The surface this nanobody covers on FliS, a flagellar secretion chaperone from Parasphingorhabdus, is mostly helical, with alanine, valine and isoleucine side chains lying among acidic glutamates. Every structure here is computed, and every effect on binding is a model's judgement of the predicted interface, not a measurement.

The target sequence: MPALSYTNKASLYQNVGRESHVAGASPHQLIDILFDELMLKLDQVIRFYNAGELGRALESRAKALSILSGLQVSLDHDNGGELAAALMEIYSEAARRINQSPSEKLPEQIESAQVIIGEIASAWKAIG

The starting nanobody: QVQLQESGGGLVQPGGSLRLSCAASGLTSSIGIIGWFRQAPGKEREFVAMIDRSDGGTDYADSVKGRFTISRDNGKNTVYLQMDSLKPEDTAVYYCAAELFLSSRYSNPELYISWGQGTQVTVSS

The predicted pose of the binder on its target:
Amino acid sequence: MPALSYTNKASLYQNVGRESHVAGASPHQLIDILFDELMLKLDQVIRFYNAGELGRALESRAKALSILSGLQVSLDHDNGGELAAALMEIYSEAARRINQSPSEKLPEQIESAQVIIGEIASAWKAIG
Amino acid sequence: QVQLQESGGGLVQPGGSLRLSCAASGLTSSIGIIGWFRQAPGKEREFVAMIDRSDGGTDYADSVKGRFTISRDNGKNTVYLQMDSLKPEDTAVYYCAAELFLSSRYSNPELYISWGQGTQVTVSS
């Protein structure tokens, strides 16, 4: 991700290091943890759904959407510029894919969101 | 919000040529990829060509390499697909799409967050 490679990573997400309760973690590590947790909750949606546990699947989906909302709210549009705006577009599309009504296609819908979230997460890890 | 609109489709004889245009608006960054995909009836969307908006780099599906050329205008807001030596197998709805990262997986349509409505290309005797 050439754009992420040259961007001051602290400028993309405001207040992460100052408001986080994860002791000893850098701002980059805190965002990386959020991506890991988001991907874990999405995987849990698929696993609970396939196990016939729809209630637990929907609970995991709600947790995933909460993490994603935190990533969106944390974007620093004043200092992140056009890259922060692009990330907001991408997070909005990921949220749309996750938040569709439950159906037999729920695993495919979640996997499609994981594709675009995974691209961001990999790029973020690479610049750390 | 990124919005894309294709134009330039139509009916053409085998061996003929068409030029498709993709007008992009709402892009707040010059980073990312514009891709062309096509879909024939009863088939999945398949990758045709891409252009990297930042440096002009291109790639093509093997089935169109040497016959199709992707390019952009000086303002980088319009992308063109010049299609030469058209064959009946090229008949499809052609879509342009935007991916906001420079992903090496640019042939995967799931990475594209915005899509045009499509333009029909028909190659028939």

Residues are numbered sequentially along each chain, not by an antibody scheme. At the start, the binder's third recognition loop, CDR3, makes most of the contacts. Its Leu100, Phe101 and Leu111 together cover target Ala86, Ile90, Val115, Ile116 and Ile120, while its Ser103 and Arg105 make polar contacts with target Glu119. Each round mutates the template, meaning the best design so far, and is compared with it.

## Round 1: CDR3 neighbours

What happens when binder Phe101 goes to Tyr and Leu102 to Ala? The result is a predicted loss. Phe101 rests on target Ile90 and Ile120, whereas Leu102 has no consistent partner. A hydroxyl may be unwelcome among those isoleucines, but the variant cannot be placed reliably, so this is only an inference. The template stays.

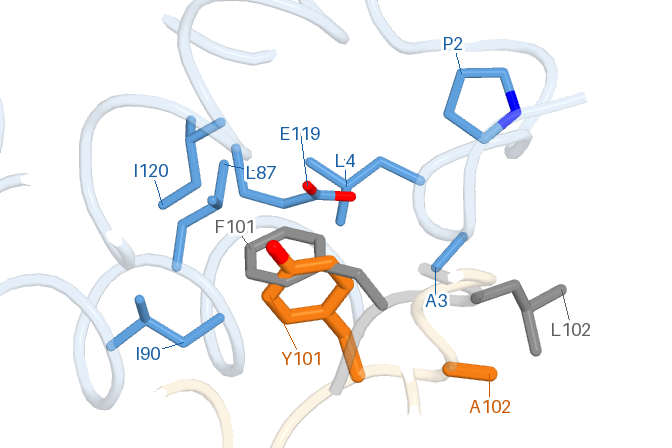
Phe101 to Tyr and Leu102 to Ala near target Leu4, Ile90 and Ile120, with old side chains gray, new ones orange and target residues blue. Each close-up shows one of several predicted models, with close polar atoms joined by dashes; a bond that most other predictions lack is treated as absent in the text.

## Round 2: Two serines and an isoleucine

Does the binder benefit from Ser29 to Leu and Ser30 to Asn in CDR1, plus Ile113 to Val in CDR3? These mutations are expected to hurt and are dropped. Ser29 lies against target Glu82, Ser30 grazes it, and Ile113 meets target Glu89 and Glu93. Leucine cannot hydrogen-bond through its side chain and valine has less reach than isoleucine, but with the new pose uncertain, neither can be singled out.

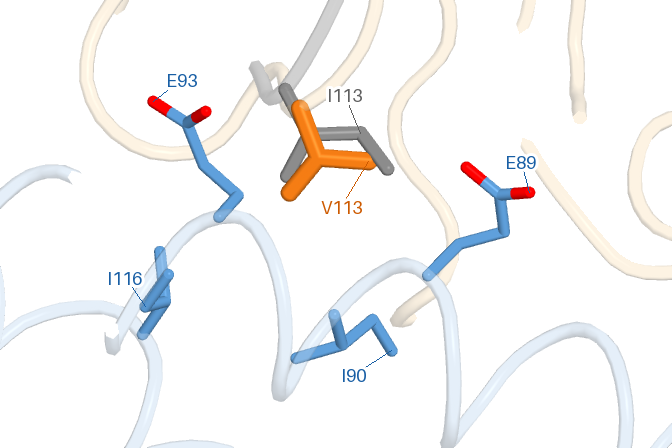
Ile113 to Val beside target Glu89, Ile90, Glu93 and Ile116.

## Round 3: Smaller side chains

What about trimming CDR3 with Phe101 to Leu and Glu110 to Asp? This brings a predicted gain, and both mutations enter the template. Leu101 keeps the contacts with target Ile90 and Ile120 and adds Glu119. Asp110, like the glutamate, lies against target Ser112 and Val115 and has a backbone hydrogen bond to Arg97. Elsewhere, binder Gln1 loses its backbone hydrogen bond to target Glu89. Leucine may fit the hydrophobic patch better than a flat ring, although either mutation could be responsible.

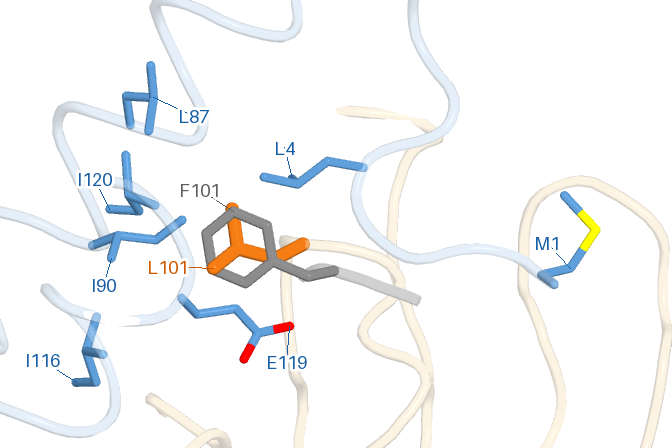
Phe101 to Leu among target Leu4, Ile90, Glu119 and Ile120.

## Round 4: Along CDR3

How does the binder fare with Leu102 to Ile, Arg105 to Tyr and Ile113 to Val? It takes a large predicted loss. In the template, Arg105 forms a salt bridge with target Glu119, Leu102 brushes the target's N-terminus, and Ile113 meets target Glu93. Tyrosine lacks the charge for that bridge, a plausible cause, though the variant has no dependable pose to check.

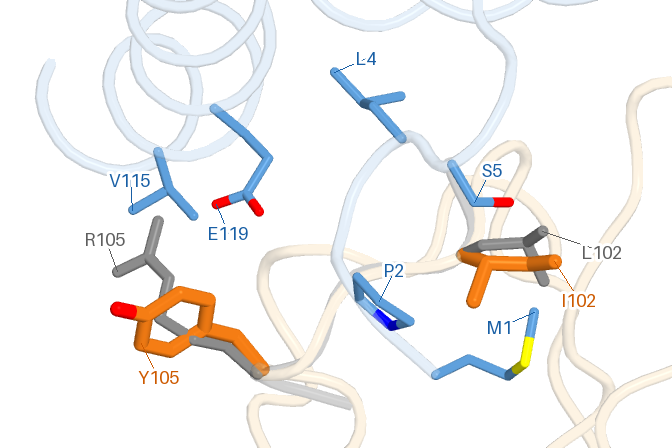
Arg105 to Tyr and Leu102 to Ile, overlaid on the template's pose near target Pro2, Val115 and Glu119.

## Round 5: Adjacent leucines

Can CDR3 take Leu101 to Ile together with Leu102 to Tyr? The pair is expected to hurt badly. Leu101 sits against target Ile90, Glu119 and Ile120, while Leu102 only skims the target's first residues. Branching closer to the backbone at 101, or a bulky ring next door, might disturb that fit, but no clear arrangement emerges for the variant.

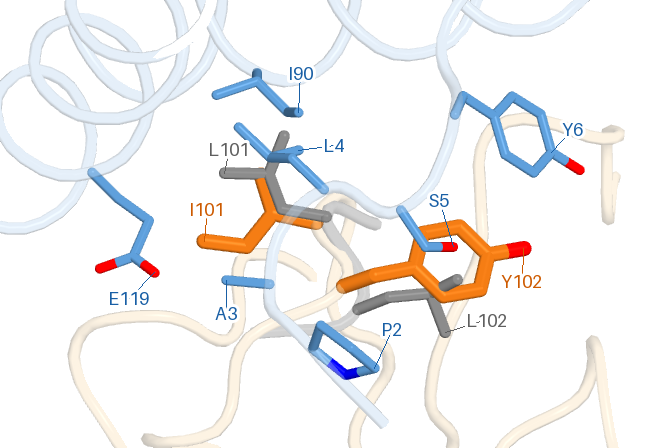
Leu101 to Ile and Leu102 to Tyr, laid onto the template's pose by target Pro2, Leu4, Ile90 and Glu119.

## Round 6: Hydrophobic exchanges

What if the binder reverts Leu101 to Phe and also changes Ile113 to Leu? A large predicted loss follows, with no trustworthy placement. Leu101 covers target Ile90 and Ile120, and Ile113 leans on target Glu93. Since phenylalanine was accommodated in the starting design, suspicion falls on the new shape at 113 or on the combination.

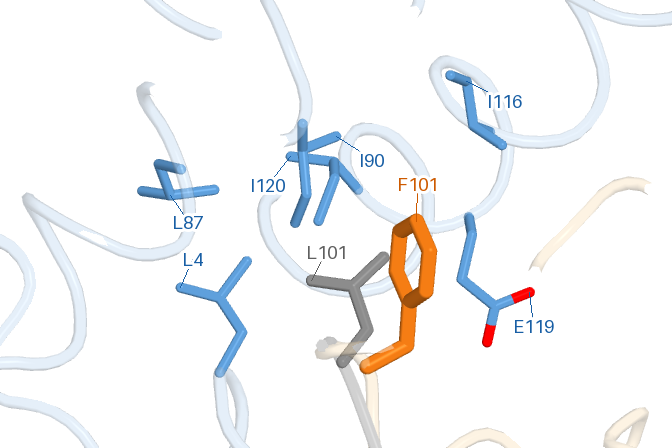
Leu101 to Phe among target Leu87, Ile90, Ile116 and Ile120.

## Round 7: The far end of CDR3

Where do binder Asp110 to Ser, Tyr112 to Leu and Ile113 to Ala lead? They are expected to hurt severely. Asp110 and Tyr112 both make backbone hydrogen bonds to target Arg97, and Ile113 contacts target Glu93. Backbone bonds can survive a mutation in principle, but smaller side chains may no longer hold the loop in position. The variant's own contacts are unresolved.

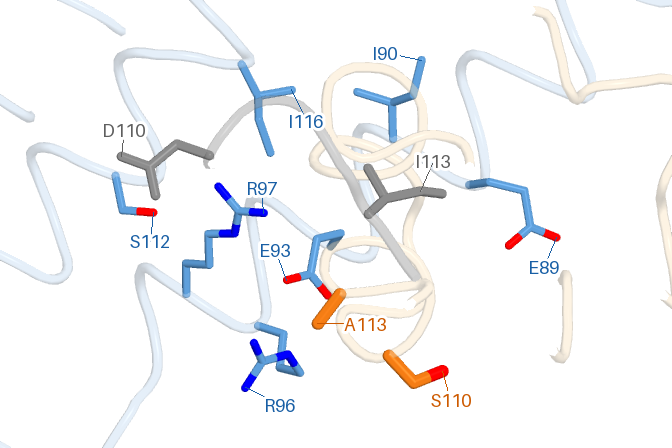
Asp110 to Ser and Ile113 to Ala, superimposed on the template's pose near target Glu93, Arg97 and Ser112.

## Round 8: Polar swaps in CDR1

What comes of binder Ser29 to Asn with Ser30 to Thr? They are expected to help, and both are carried forward. Before, Ser29 touched target Glu82 and Ser30 hydrogen-bonded to it. Now Asn29 does both jobs, while Thr30 settles on target Ala86, and binder Asp110 gains a hydrogen bond to target Ser112. A reasonable reading is that the amide suits the carboxylate and threonine's methyl suits the alanine.

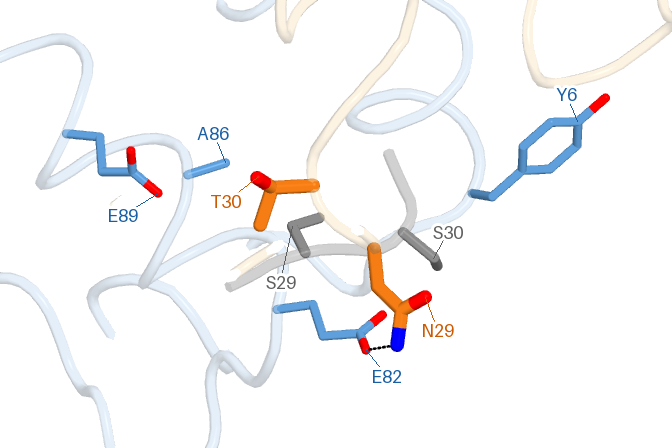
Ser29 to Asn and Ser30 to Thr beside target Glu82, Ala86 and Glu89.

## Round 9: Two aspartates

How do Thr30 to Asp and Ile113 to Asp affect the binder? The predicted loss is large. In this template, Thr30 touches target Ala86, and Ile113 nestles among target Glu89, Ile90, Glu93 and Ile116. The variant's position is uncertain, but the new negative charges would probably repel the glutamates while giving up nonpolar contact.

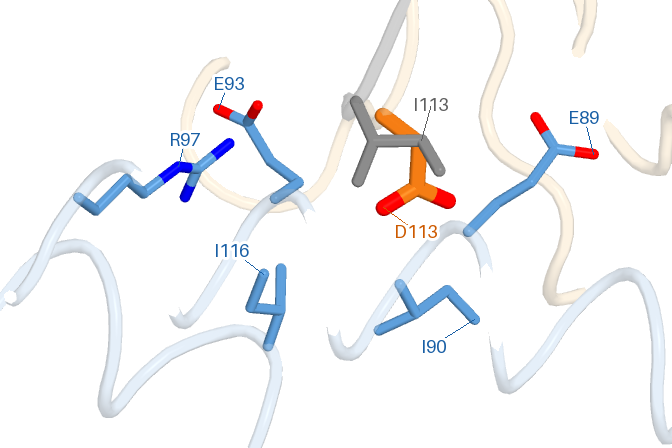
Ile113 to Asp, overlaid on the template's pose among target Glu89, Ile90, Glu93 and Ile116.

## Round 10: Moving a charge

Suppose the binder takes Leu27 to Asp, Leu101 to Tyr and Asp110 to Met: what then? The set is expected to hurt greatly and yields no reliable pose. Leu27, in CDR1, grazes target Ala85 and Glu89, where an acid could be repelled. Tyrosine would bring a hydroxyl toward target Ile90 and Ile120, and methionine would replace a polar partner of target Ser112. Any of these may contribute.

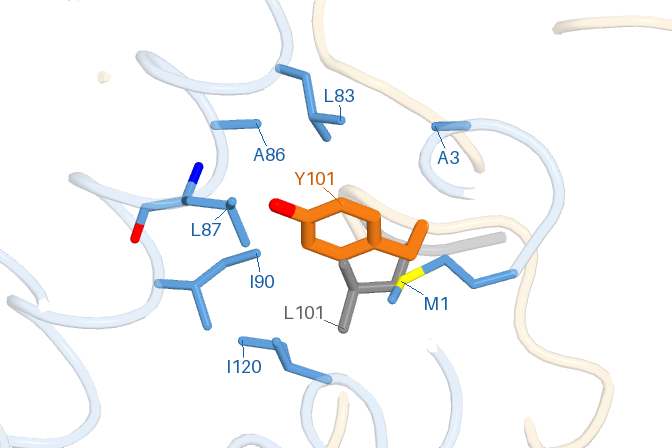
Leu101 to Tyr, laid onto the template's pose near target Leu87, Ile90 and Ile120.

## Round 11: Three leucines

What is the effect of binder Leu27 to Pro, Leu101 to His and Leu102 to His? It is a large predicted loss. Leu27 sits at the interface's edge, Leu101 on target Ile90 and Ile120, and Leu102 on target Pro2. Polar histidine seems a poor match for the isoleucines, and proline could bend CDR1, though the modelled complex is too uncertain to tell.

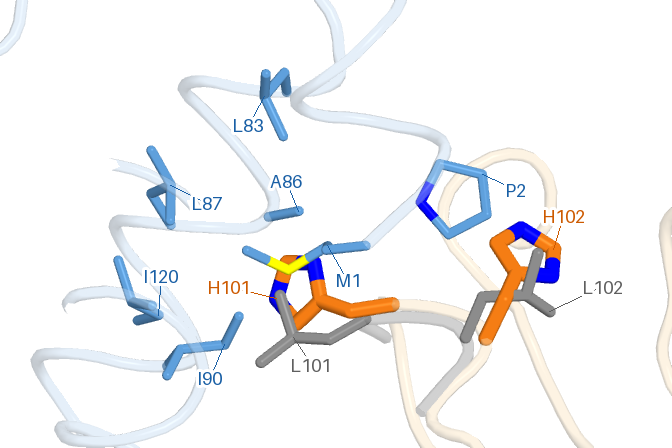
Leu101 to His and Leu102 to His, superimposed on the template's pose by target Pro2, Ile90 and Ile120.

## Round 12: Two rings and a valine

Does CDR3 prefer Leu101 to Tyr, Leu102 to Phe and Asp110 to Val? Together they are expected to hurt substantially. Tyr101 keeps target Ile90 and Ile120 and also reaches Ile116 and Glu119, but Phe102 only brushes target Pro2. Val110 preserves the aspartate's contacts except the hydrogen bond to target Ser112. These modest shifts do not explain so large an effect; touching more residues need not mean fitting better.

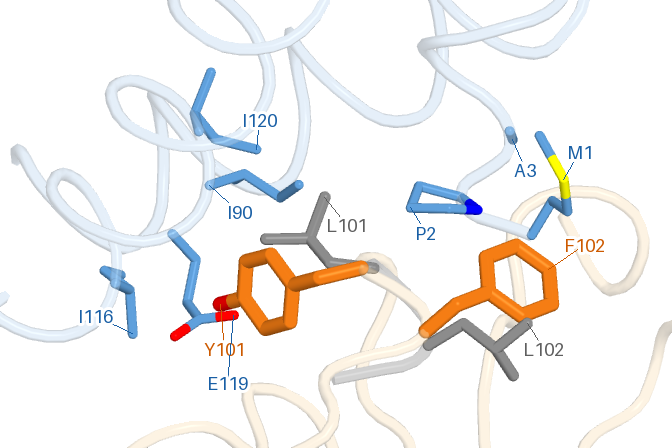
Leu101 to Tyr and Leu102 to Phe near target Pro2, Ile90, Ile116 and Ile120.

## Round 13: Polar to nonpolar

What do Asn108 to Val and Asp110 to Phe do in CDR3? They produce a large predicted loss and leave the binder's placement in doubt. Asn108 hardly reaches target Val115, whereas Asp110 engages target Arg97, Ser112 and Val115. A phenyl ring may crowd that spot, though an effect of valine on the loop is also possible.

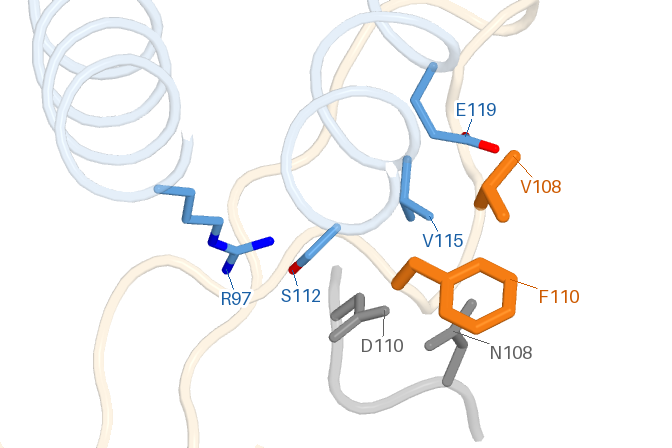
Asp110 to Phe and Asn108 to Val, overlaid on the template's pose near target Arg97, Ser112 and Val115.

## Round 14: Rings in two loops

How does the binder respond to Leu27 to His, Thr30 to Trp and Leu102 to His? The combination is expected to hurt. His27 has no lasting contact, and His102 stays on target Pro2. Trp30 spreads over target Ala85, Ala86 and Glu89, while binder Leu100 loses touch with Ala86. The large ring may win its contacts at CDR3's expense.

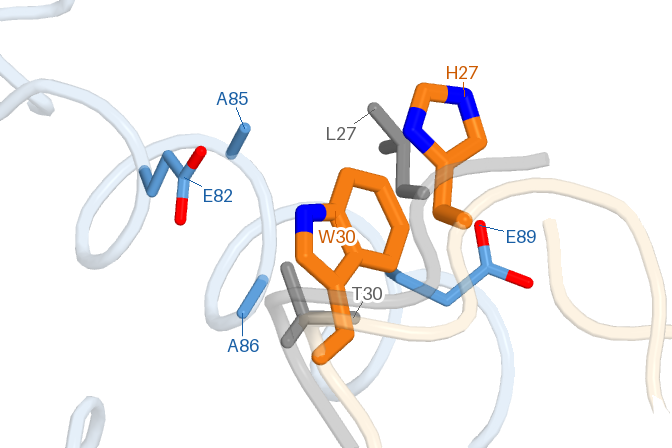
Thr30 to Trp and Leu27 to His beside target Glu82, Ala85, Ala86 and Glu89.

## Round 15: Methionine and tryptophan

What follows from Leu102 to Met and Leu111 to Trp in CDR3? The outcome is a large predicted loss, without a convincing pose. Leu102 touches target Pro2, and Leu111 fits against target Val115, Ile116 and Glu119. Tryptophan may be too big for that helical surface, although it is not tested apart from the methionine.

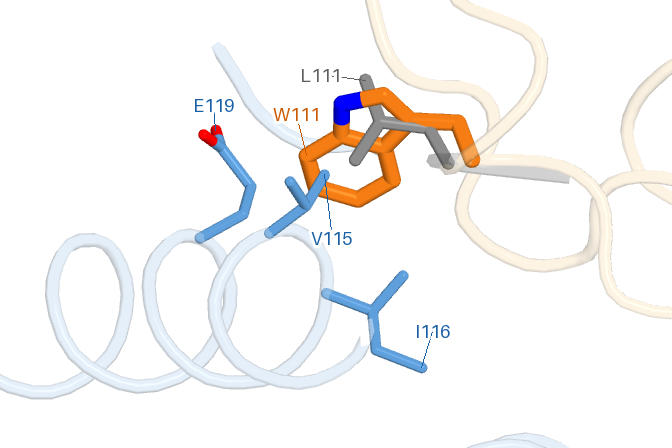
Leu111 to Trp by target Val115, Ile116 and Glu119.

## Round 16: Close relatives

How much do binder Asp110 to Asn and Ile113 to Leu matter? They are expected to hurt a great deal, conservative as they look. Asn110 removes a negative charge near target Arg97, and Leu113 moves a branch that sat among target Glu89, Ile90, Glu93 and Ile116. The new contacts cannot be established, but round 6 also included Leu113, hinting that isoleucine's shape matters.

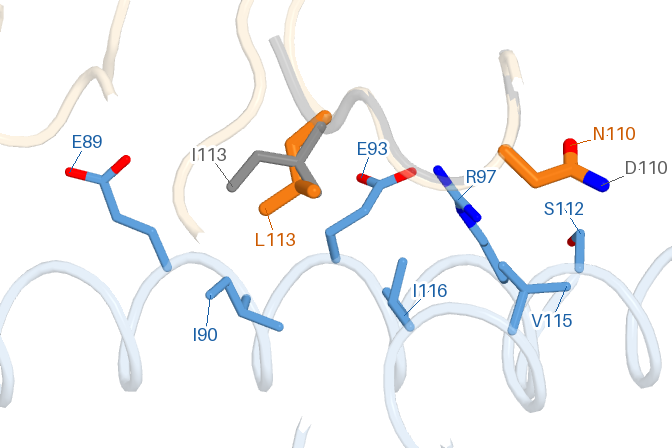
Ile113 to Leu and Asp110 to Asn near target Glu93, Arg97, Ser112 and Ile116.

## Round 17: Serine and leucine

And if the binder reverts Asn29 to Ser while changing Asp110 to Leu? That gives a predicted loss. Ser29 retains the contact and hydrogen bond with target Glu82, but neighbouring Thr30 leaves target Ala86. Leu110 holds the aspartate's contacts apart from the hydrogen bond to target Ser112. Either change could contribute, and the round 8 template remains.

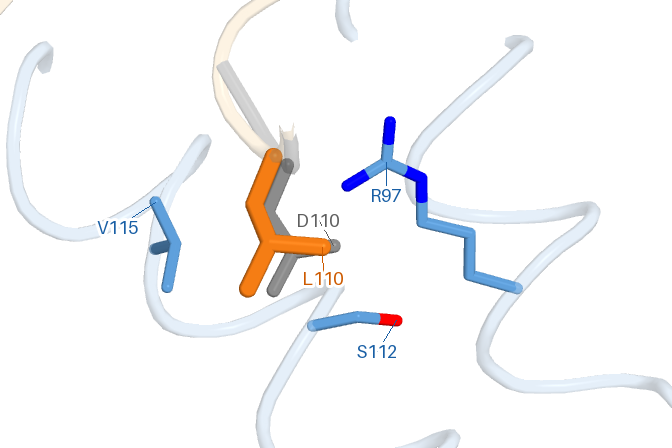
Asp110 to Leu beside target Arg97, Ser112 and Val115.

## Round 18: Glycines in and out

What results from binder Gly32 to Ser in CDR1, with Asp55 to Gly and Gly57 to Ser in CDR2? They give a predicted gain and are kept. None of these positions contacts the target consistently, before or after. However, binder Arg53 gains a salt bridge to target Glu82, while Asp110 loses its hydrogen bond to target Ser112 and Ile113 withdraws from target Glu89 and Ile90. The effect appears indirect: altered loop flexibility, or removal of a nearby acid, may free Arg53 to reach across.

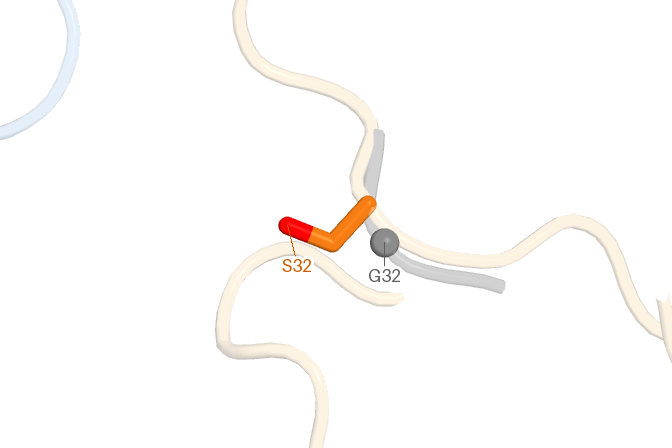
Gly32 to Ser, with no target residue close enough to be drawn.

## What FliS wants from a binder

The best design overall comes from round 18, a large predicted gain over the start with a confidently modelled interface. It carries Ser29 to Asn, Ser30 to Thr, Gly32 to Ser, Asp55 to Gly, Gly57 to Ser, Phe101 to Leu and Glu110 to Asp.

Its sequence: QVQLQESGGGLVQPGGSLRLSCAASGLTNTISIIGWFRQAPGKEREFVAMIDRSGGSTDYADSVKGRFTISRDNGKNTVYLQMDSLKPEDTAVYYCAAELLLSSRYSNPDLYISWGQGTQVTVSS

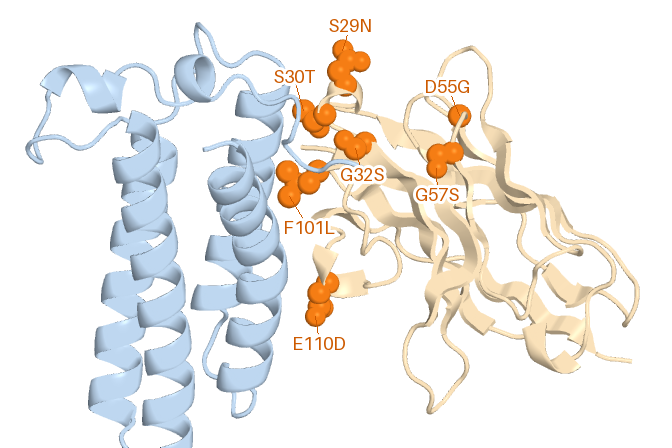
The whole final complex, with the target pale blue, the binder pale orange and side chains that differ from the start as orange spheres.

The predictions favor an aliphatic centre in CDR3. Binder Leu100 covers target Ala86, Glu89 and Ile90; Leu101 meets target Leu4, Ile90 and Ile120; Leu111 lies on target Val115, Ile116 and Glu119; and Ile113 rests on target Glu93 and Ile116.

Around that centre, they favor positive or polar partners for the target's acids: binder Arg53 and Asn29 at Glu82, and binder Arg105 and Ser103 at Glu119. Target Glu89 takes a backbone hydrogen bond from binder Gln1 and contact from Leu27. A small threonine at binder position 30 suits target Ala85 and Ala86, while binder Asp110 and Tyr112 hold target Arg97 through backbone hydrogen bonds.

Because mutations always came in groups, the cautions apply to combinations. The predictions disfavor those that put rings at binder positions 101 or 111, replace Ile113, Asp110 or Arg105, add bulk at position 30, or bring new acids toward the target's glutamates.